Engineer: The target is a Bacillus YbaB/EbfC family nucleoid-associated protein: MNESRFEKLRSDVFSYFNNEEFEPIEVTEKELVTLTIDENFQVKNLSIQANTNSFDIYQLEKGLIVAFNKAVQKVADLHGKRLSETILKNRSN

The starting nanobody, numbered sequentially along its chain, is: QVQLQESGGGLVQAGGSLRLSCAVSGILFSVLMMYWYRQAPGKQRELVAIIDPLGNAAYADSAKGRFTISRDNTKNTVYLQMDNLKPEDTAVYYCNALGRSGEYWGQGTQVTVSS

Predicted starting complex, target first:
């Protein structure tokens, strides 16, 4: 790969990070916790489906941890996929 | 805060091999574009290899067939396996990360290939 192709790839990566937006991602854990997270790893909404007569704080805490970790991983995976598509798109030139 | 630490450099005979490592901390590694650069005395810094978050790689012509970039997202580490080393590969090798929050550089590790 010559220097001008490297500079284009690097420029495309900068452009990706400066411009990429996607629909907020929704994660639901065990019908208890639902959250949405955006391309900047910001949680936009959190909803808890707790039964007021039989609330289990430990199950809620565990569900929150799982939901946040899943949401972060999903955003990371989408960025990884889109970055790889950007590189593959430019290889044919 | 964000740290890129290269290791694995040293002195090796021509035809030998080295594996460089770059450990990344203080930032989410799995979304980073990772690069290896090198700079030989009296020369401009040049790109050696690129690896994306999914492990797809691209190489400079001088590195193709001899060098392999890889990453382990569970260890927050990028590697450069350098085989069939030549005196012309003598340089300081730099790790570089490009992500959403900016660009980061390591301090470099010296690779010296003797004839």
């Amino acid at each position: 790969m010559n220097e001008s192709r490297f500079e284009k790839l690097r420029s495309d990566v900068f452009s990706y990070f400066n411009n990429e937006e996607f629909e907020p991602i929704e994660v639901t854990e065990k019908e208890l916790v639902t959250l949405t997270i955006d391309e900047n790893f910001q949680v936009k909404n959190l909803s808890i489906q707790a039964n007021t007569n039989s609330f289990d704080i430990y199950q809620l805490e565990k569900g929150l941890i799982v939901a946040f970790n899943k949401a972060v991983q999903k955003v990371a995976d989408l960025h990884g996929k889109r970055l790889s598509e950007t590189i593959l798109k430019n290889r044919s030139n | 805060q964000v740290q890129l630490q290269e290791s694995g450099g040293g002195l090796v005979q021509a035809g030998g091999s080295l594996r460089l490592s770059c450990a990344v901390s203080g930032i989410l590694f799995s979304v980073l574009m990772m690069y290896w650069y090198r700079q030989a005395p009296g020369k401009q810094r040049e790109l050696v290899a690129i690896i994306d978050p999914l492990g797809n790689a691209a190489y400079a012509d001088s590195a193709k067939g001899r060098f392999t970039i890889s990453r382990d997202n569970t260890k927050n580490t990028v590697y450069l396996q350098m085989d069939n080393l030549k005196p012309e590969d003598t340089a300081v090798y730099y790790c570089n990360a490009l992500g959403r929050s900016g660009e980061y550089w390591g301090q470099g590790t010296q690779v010296t290939v003797s004839s």

Analyst: All structures and binding effects here come from computed models of the complex, not from measurements.

Engineer: Where does the mutant with V31I in CDR1 and R100F in CDR3 land relative to the starting sequence?

Analyst: On par in predicted binding, so the start remains the parent sequence. Ile31 keeps target Ala76 and adds Phe41. Phe100 rests against target Phe17 and Asn40 but lacks arginine's hydrogen bonds to them.

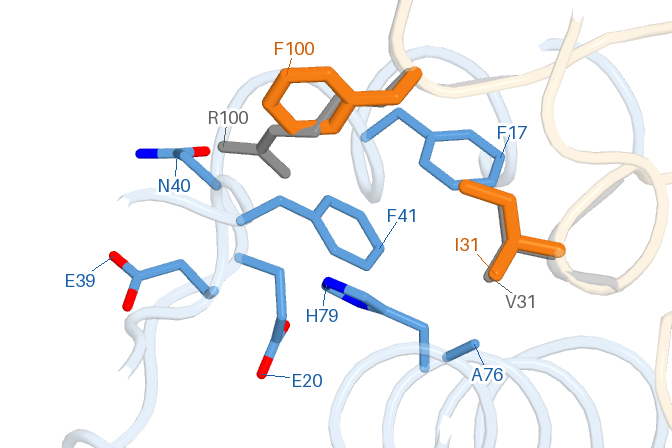
V31I and R100F near target Phe17, Asn40, Phe41 and Ala76, with old side chains gray, new ones orange and target residues blue. Throughout, dashed lines are the polar contacts of just the one model drawn; a bond that most other predictions lack is treated as absent in the text.

Engineer: In which direction does Y35L in CDR1 push binding?

Analyst: Nowhere, by prediction. Tyr35 grazes target Arg10 and Val13, whereas leucine meets Phe6. Nearby contacts reshuffle, and binder Tyr37 loses its hydrogen bond to target Arg10, so gains and losses may cancel.

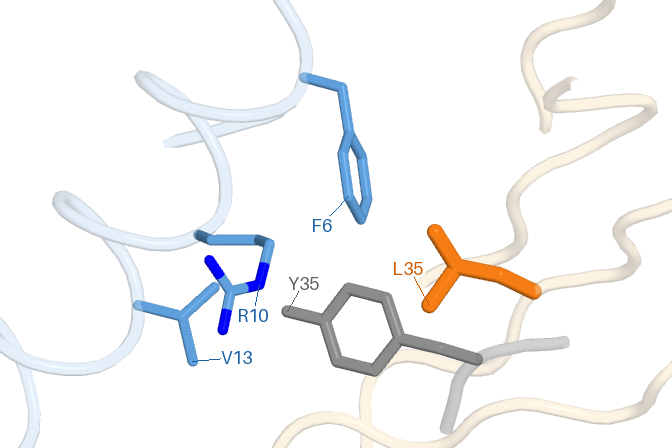
Y35L beside target Phe6, Arg10 and Val13.

Engineer: Does Y35S raise, lower or preserve binding?

Analyst: It lowers predicted binding, and the model gives no reliable arrangement to inspect. Since tyrosine and leucine both serve here, serine may be too small or polar.

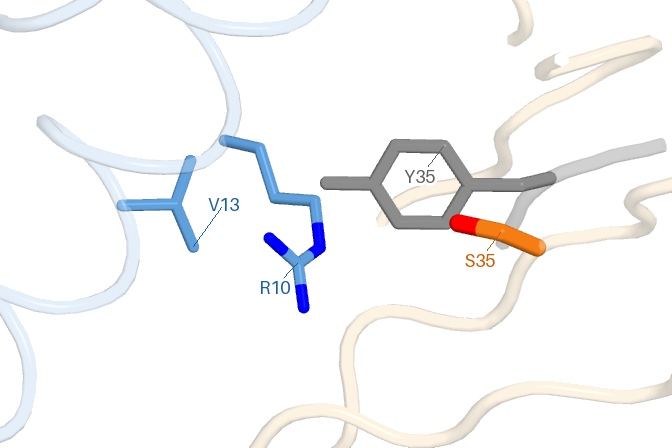
Y35S beside target Arg10 and Val13.

Engineer: With L28F in CDR1, does the binder become less sticky?

Analyst: No, it is predicted to be equally sticky. The ring keeps target Phe41 and reaches Val72, but the added hydrophobic contact brings no clear benefit.

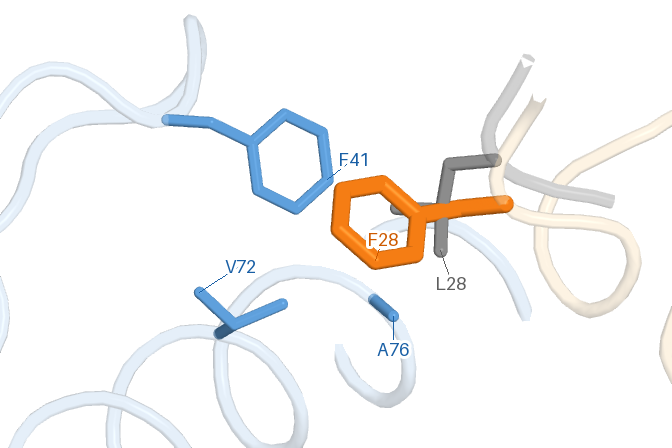
L28F near target Phe41, Val72 and Ala76.

Engineer: Characterise the effect of R100E.

Analyst: Very unfavourable: predicted binding suffers greatly. Arginine hydrogen-bonds to target Asn40 and the Phe17 backbone, while glutamate's placement is uncertain. Neutral phenylalanine is tolerated alongside V31I, so negative charge near target Glu20 and Glu39 may be the trouble.

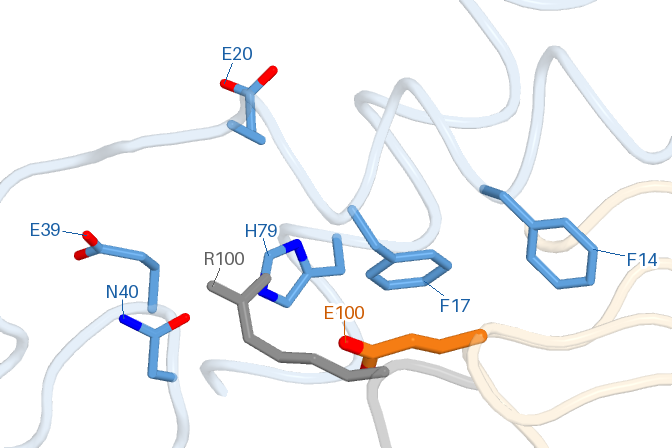
R100E among target Phe17, Glu20, Glu39 and Asn40.

Engineer: Where does L54N in CDR2 with G99H in CDR3 land relative to the parent sequence?

Analyst: Below it, as modelled. Leu54 lies against target Gly80, Lys81 and Ser84, and Gly99 skims target Phe17. The mutant cannot be placed reliably, and either edit could be responsible.

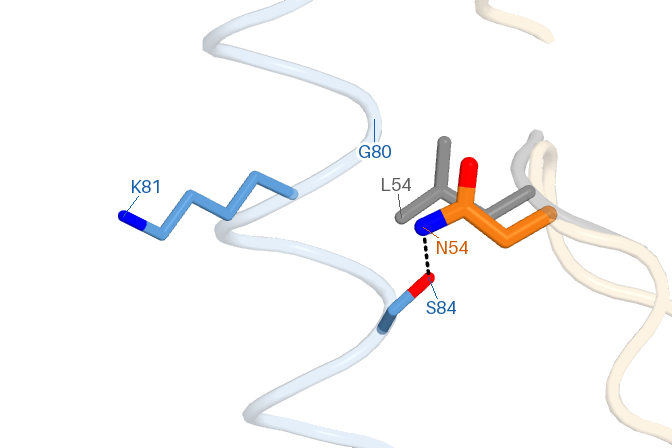
L54N beside target Gly80, Lys81 and Ser84.

Engineer: Which way does L28I move binding?

Analyst: Predicted binding stays put. Like phenylalanine, isoleucine retains target Phe41 and adds Val72. Elsewhere, a hydrogen bond to target Ser84 passes from binder Asn56 to the Leu54 backbone.

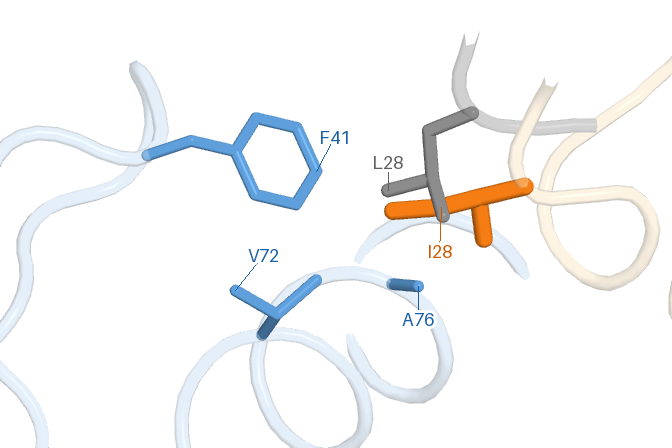
L28I near target Phe41, Val72 and Ala76.

Engineer: Indicate whether V31I alone raises, lowers or preserves binding.

Analyst: It preserves computed binding. The larger side chain again spans target Ala76 and Phe41, so simply reaching Phe41 seems insufficient for a gain.

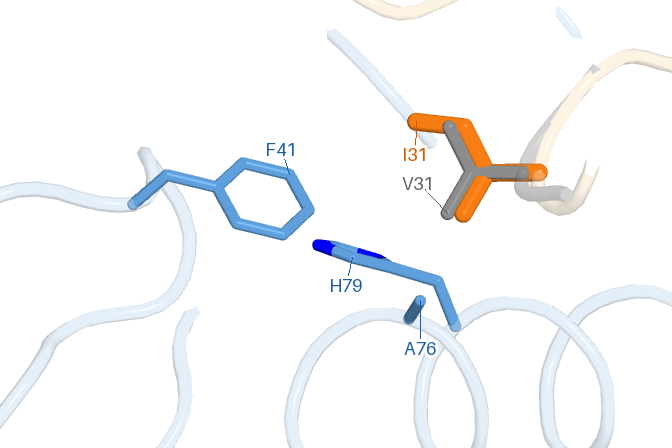
V31I near target Phe41, Ala76 and His79.

Engineer: With L28Y and L54D, does the binder become less sticky?

Analyst: Yes, less sticky in the prediction, with no dependable structure. Both leucines give way to more polar residues, which may suit target Phe41 or the helix around Gly80 poorly, but their effects cannot be separated.

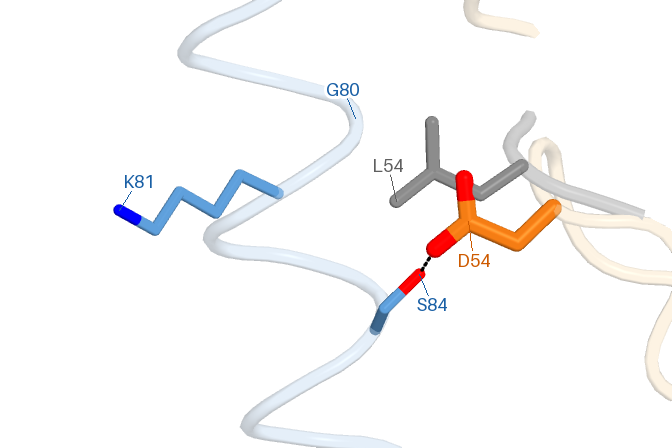
L54D beside target Gly80, Lys81 and Ser84.

Engineer: What is the effect of V31Q together with N56V in CDR2?

Analyst: Very favourable: predicted binding improves greatly, and this becomes the parent sequence. Gln31 touches target Phe41 as well as Ala76, while Val56 trades a hydrogen bond with target Ser84 for hydrophobic contact with Leu88. Binder Ser30 gains a hydrogen bond to target Gln73, and binder Leu28 reaches target Val72 and Ala76. CDR1 may sit better on that helix, though neither edit alone can be credited.

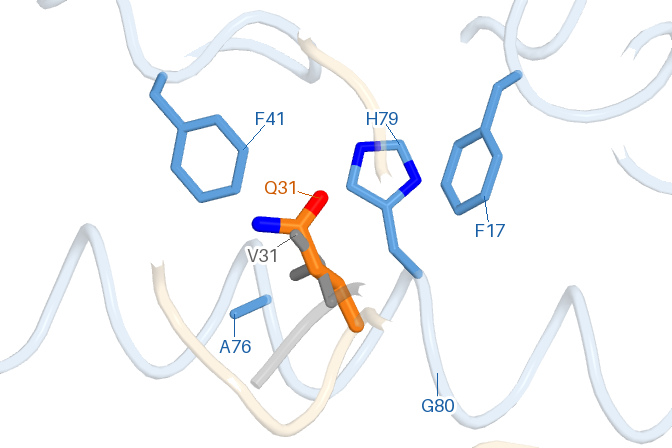
V31Q among target Phe17, Phe41, Ala76 and His79.

Engineer: Where does G99Y with R100L land against this parent sequence?

Analyst: Far below it, by prediction. The parent's Arg100 hydrogen-bonds to target Asn40 and the backbones of Phe17 and Glu20, which leucine's side chain cannot do. Tyrosine might also crowd the loop, but the mutant's geometry is unresolved.

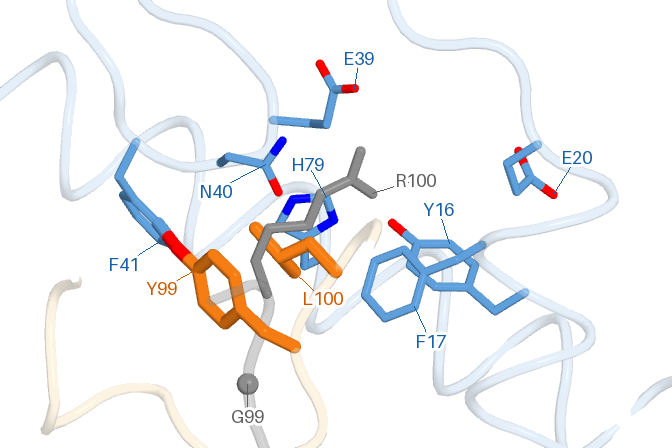
G99Y and R100L near target Phe17, Glu20 and Asn40.

Engineer: In which direction does Q31T push binding?

Analyst: Sharply downward in the model. Threonine keeps target Ala76 but loses Phe41, and binder Ser30 loses its hydrogen bonds to target Gln73 and Asp77. Longer glutamine may position the loop in a way that short, branched side chains do not.

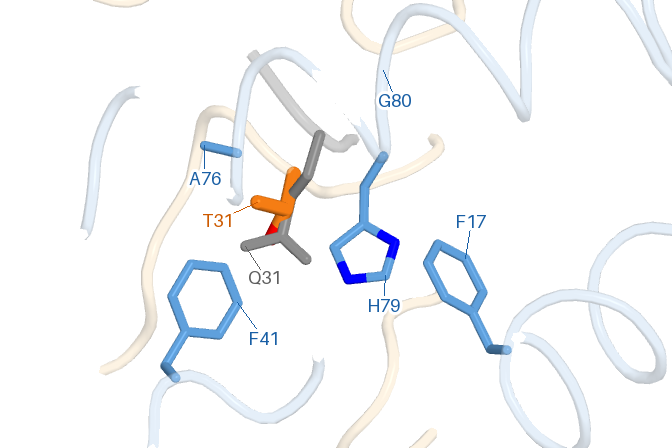
Q31T near target Phe41, Ala76 and His79.

Engineer: Does A58L in CDR2 raise, lower or preserve binding?

Analyst: It raises predicted binding and joins the parent sequence. Alanine contacts target Met1; leucine keeps that and extends to Arg91, plausibly filling space that a methyl group leaves open.

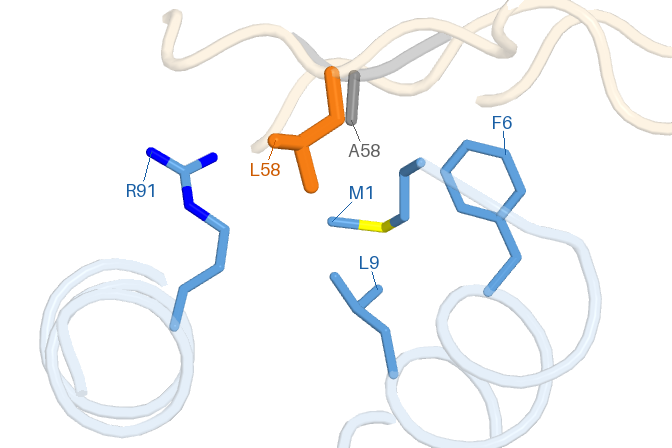
A58L among target Met1, Phe6, Leu9 and Arg91.

Engineer: With the neighbouring edit A57D, is the binder less sticky?

Analyst: Yes, much less sticky, as computed. Alanine only brushes target Arg91, whereas aspartate forms a salt bridge and a backbone hydrogen bond with it. However, binder Ser30 loses target Gln73 and Asp77, suggesting that the local gain unseats CDR1.

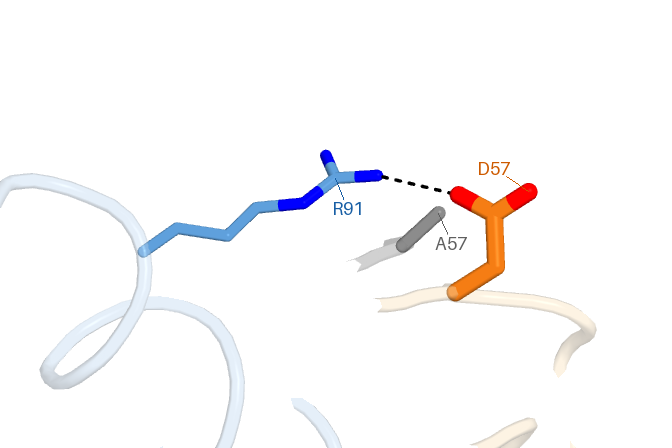
A57D beside target Arg91.

Engineer: Characterise the effect of L28F with S30G in CDR1.

Analyst: Strongly unfavourable for predicted binding. Phe28 retains leucine's contacts, but Gly30 has no hydroxyl and loses the hydrogen bonds to target Gln73 and Asp77. L28F alone is neutral in the starting sequence, making S30G the likelier cause.

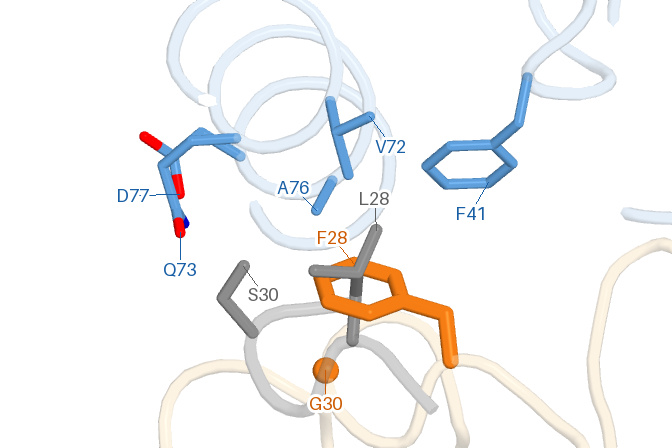
L28F and S30G near target Phe41, Val72, Gln73 and Asp77.

Engineer: Where does the L28P mutant land?

Analyst: Above the parent sequence in predicted binding, so it is carried forward. Proline keeps target Phe41 and Val72 but gives up Ala76. The contacts do not explain the gain; perhaps the ring steadies the loop.

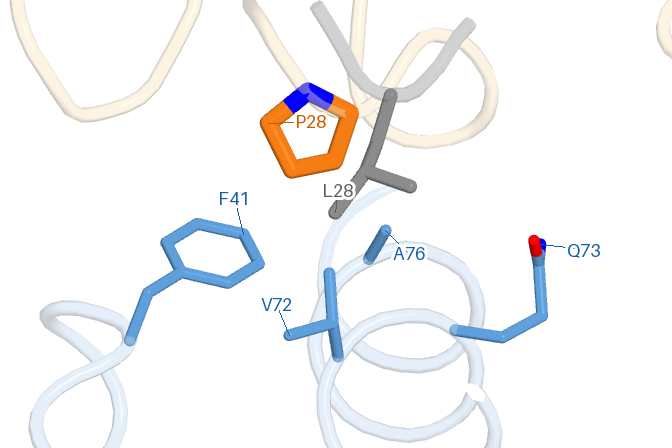
L28P near target Phe41, Val72 and Ala76.

Engineer: Which way does P53L in CDR2 push binding?

Analyst: Steeply downward, by prediction. Leucine keeps target Gly80 but exchanges Leu83 for His79. Binder Pro28 loses its packing and Ser30 its bond to target Gln73, so the bulkier residue may displace CDR1.

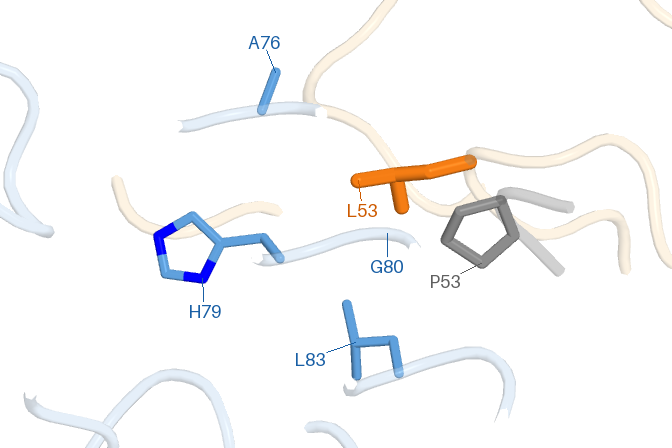
P53L beside target His79, Gly80 and Leu83.

Engineer: Does P28G, combined with L98F in CDR3, raise, lower or preserve binding?

Analyst: It greatly lowers modelled binding. Gly28 loses target Phe41 and scarcely reaches Val72, while Phe98 swaps target Arg10 for Phe17. A looser CDR1, altered CDR3 packing or both could be responsible.

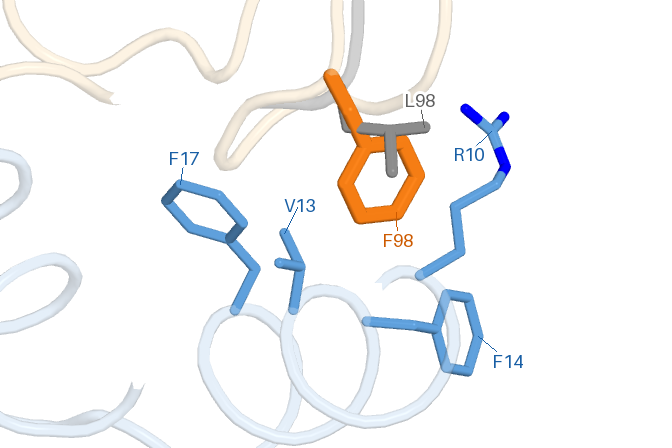
L98F among target Arg10, Val13, Phe14 and Phe17.

Engineer: With M33L in CDR1, does the binder become less sticky?

Analyst: Yes, it is predicted to be far less sticky. Leucine keeps target Val13 but contacts Ile87 instead of Leu83. Flexible, unbranched methionine may fit better between these helices.

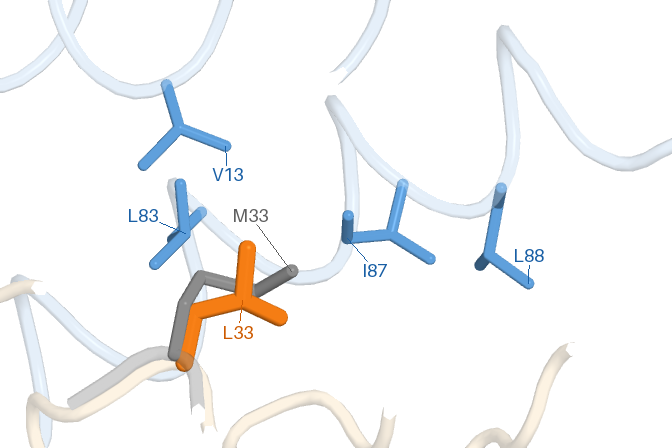
M33L among target Val13, Leu83 and Ile87.

Engineer: Which design is best overall?

Analyst: The one carrying L28P, V31Q, N56V and A58L, with a confidently modelled interface and far better predicted binding than the start: QVQLQESGGGLVQAGGSLRLSCAVSGIPFSQLMMYWYRQAPGKQRELVAIIDPLGVALYADSAKGRFTISRDNTKNTVYLQMDNLKPEDTAVYYCNALGRSGEYWGQGTQVTVSS

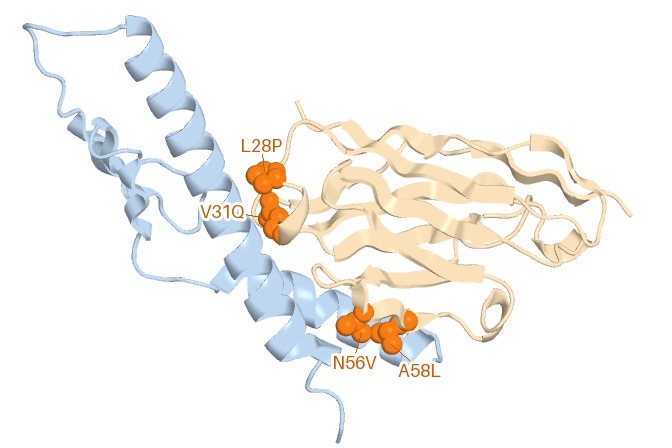
The final complex, with the target pale blue, the binder pale orange and side chains that differ from the start as orange spheres.

Engineer: What does this target want from a binder?

Analyst: The predictions favor a CDR1 that combines packing with hydrogen bonding: Pro28 against target Phe41 and Val72, Gln31 against target Phe41 and Ala76, and Ser30 bonded to target Gln73 and Asp77. They also favor flexible Met33 and compact Pro53 at target Leu83, hydrophobic Leu58 at target Met1, and Val56, whose own contribution is unknown.

The models retain binder Tyr37, Asn96 and Glu103 as polar partners for target Arg10. Binder Leu47 and Ile50 cover target Phe6, binder Leu98 meets target Val13 and Phe14, and binder Arg100 hydrogen-bonds around target Asn40.

On the binder, the predictions argue against acidic residues at 57 or 100, serine at 35, threonine at 31, and leucine at 33 or 53. They also disfavor new contacts, even a salt bridge, that come at the expense of Ser30's hydrogen bonds.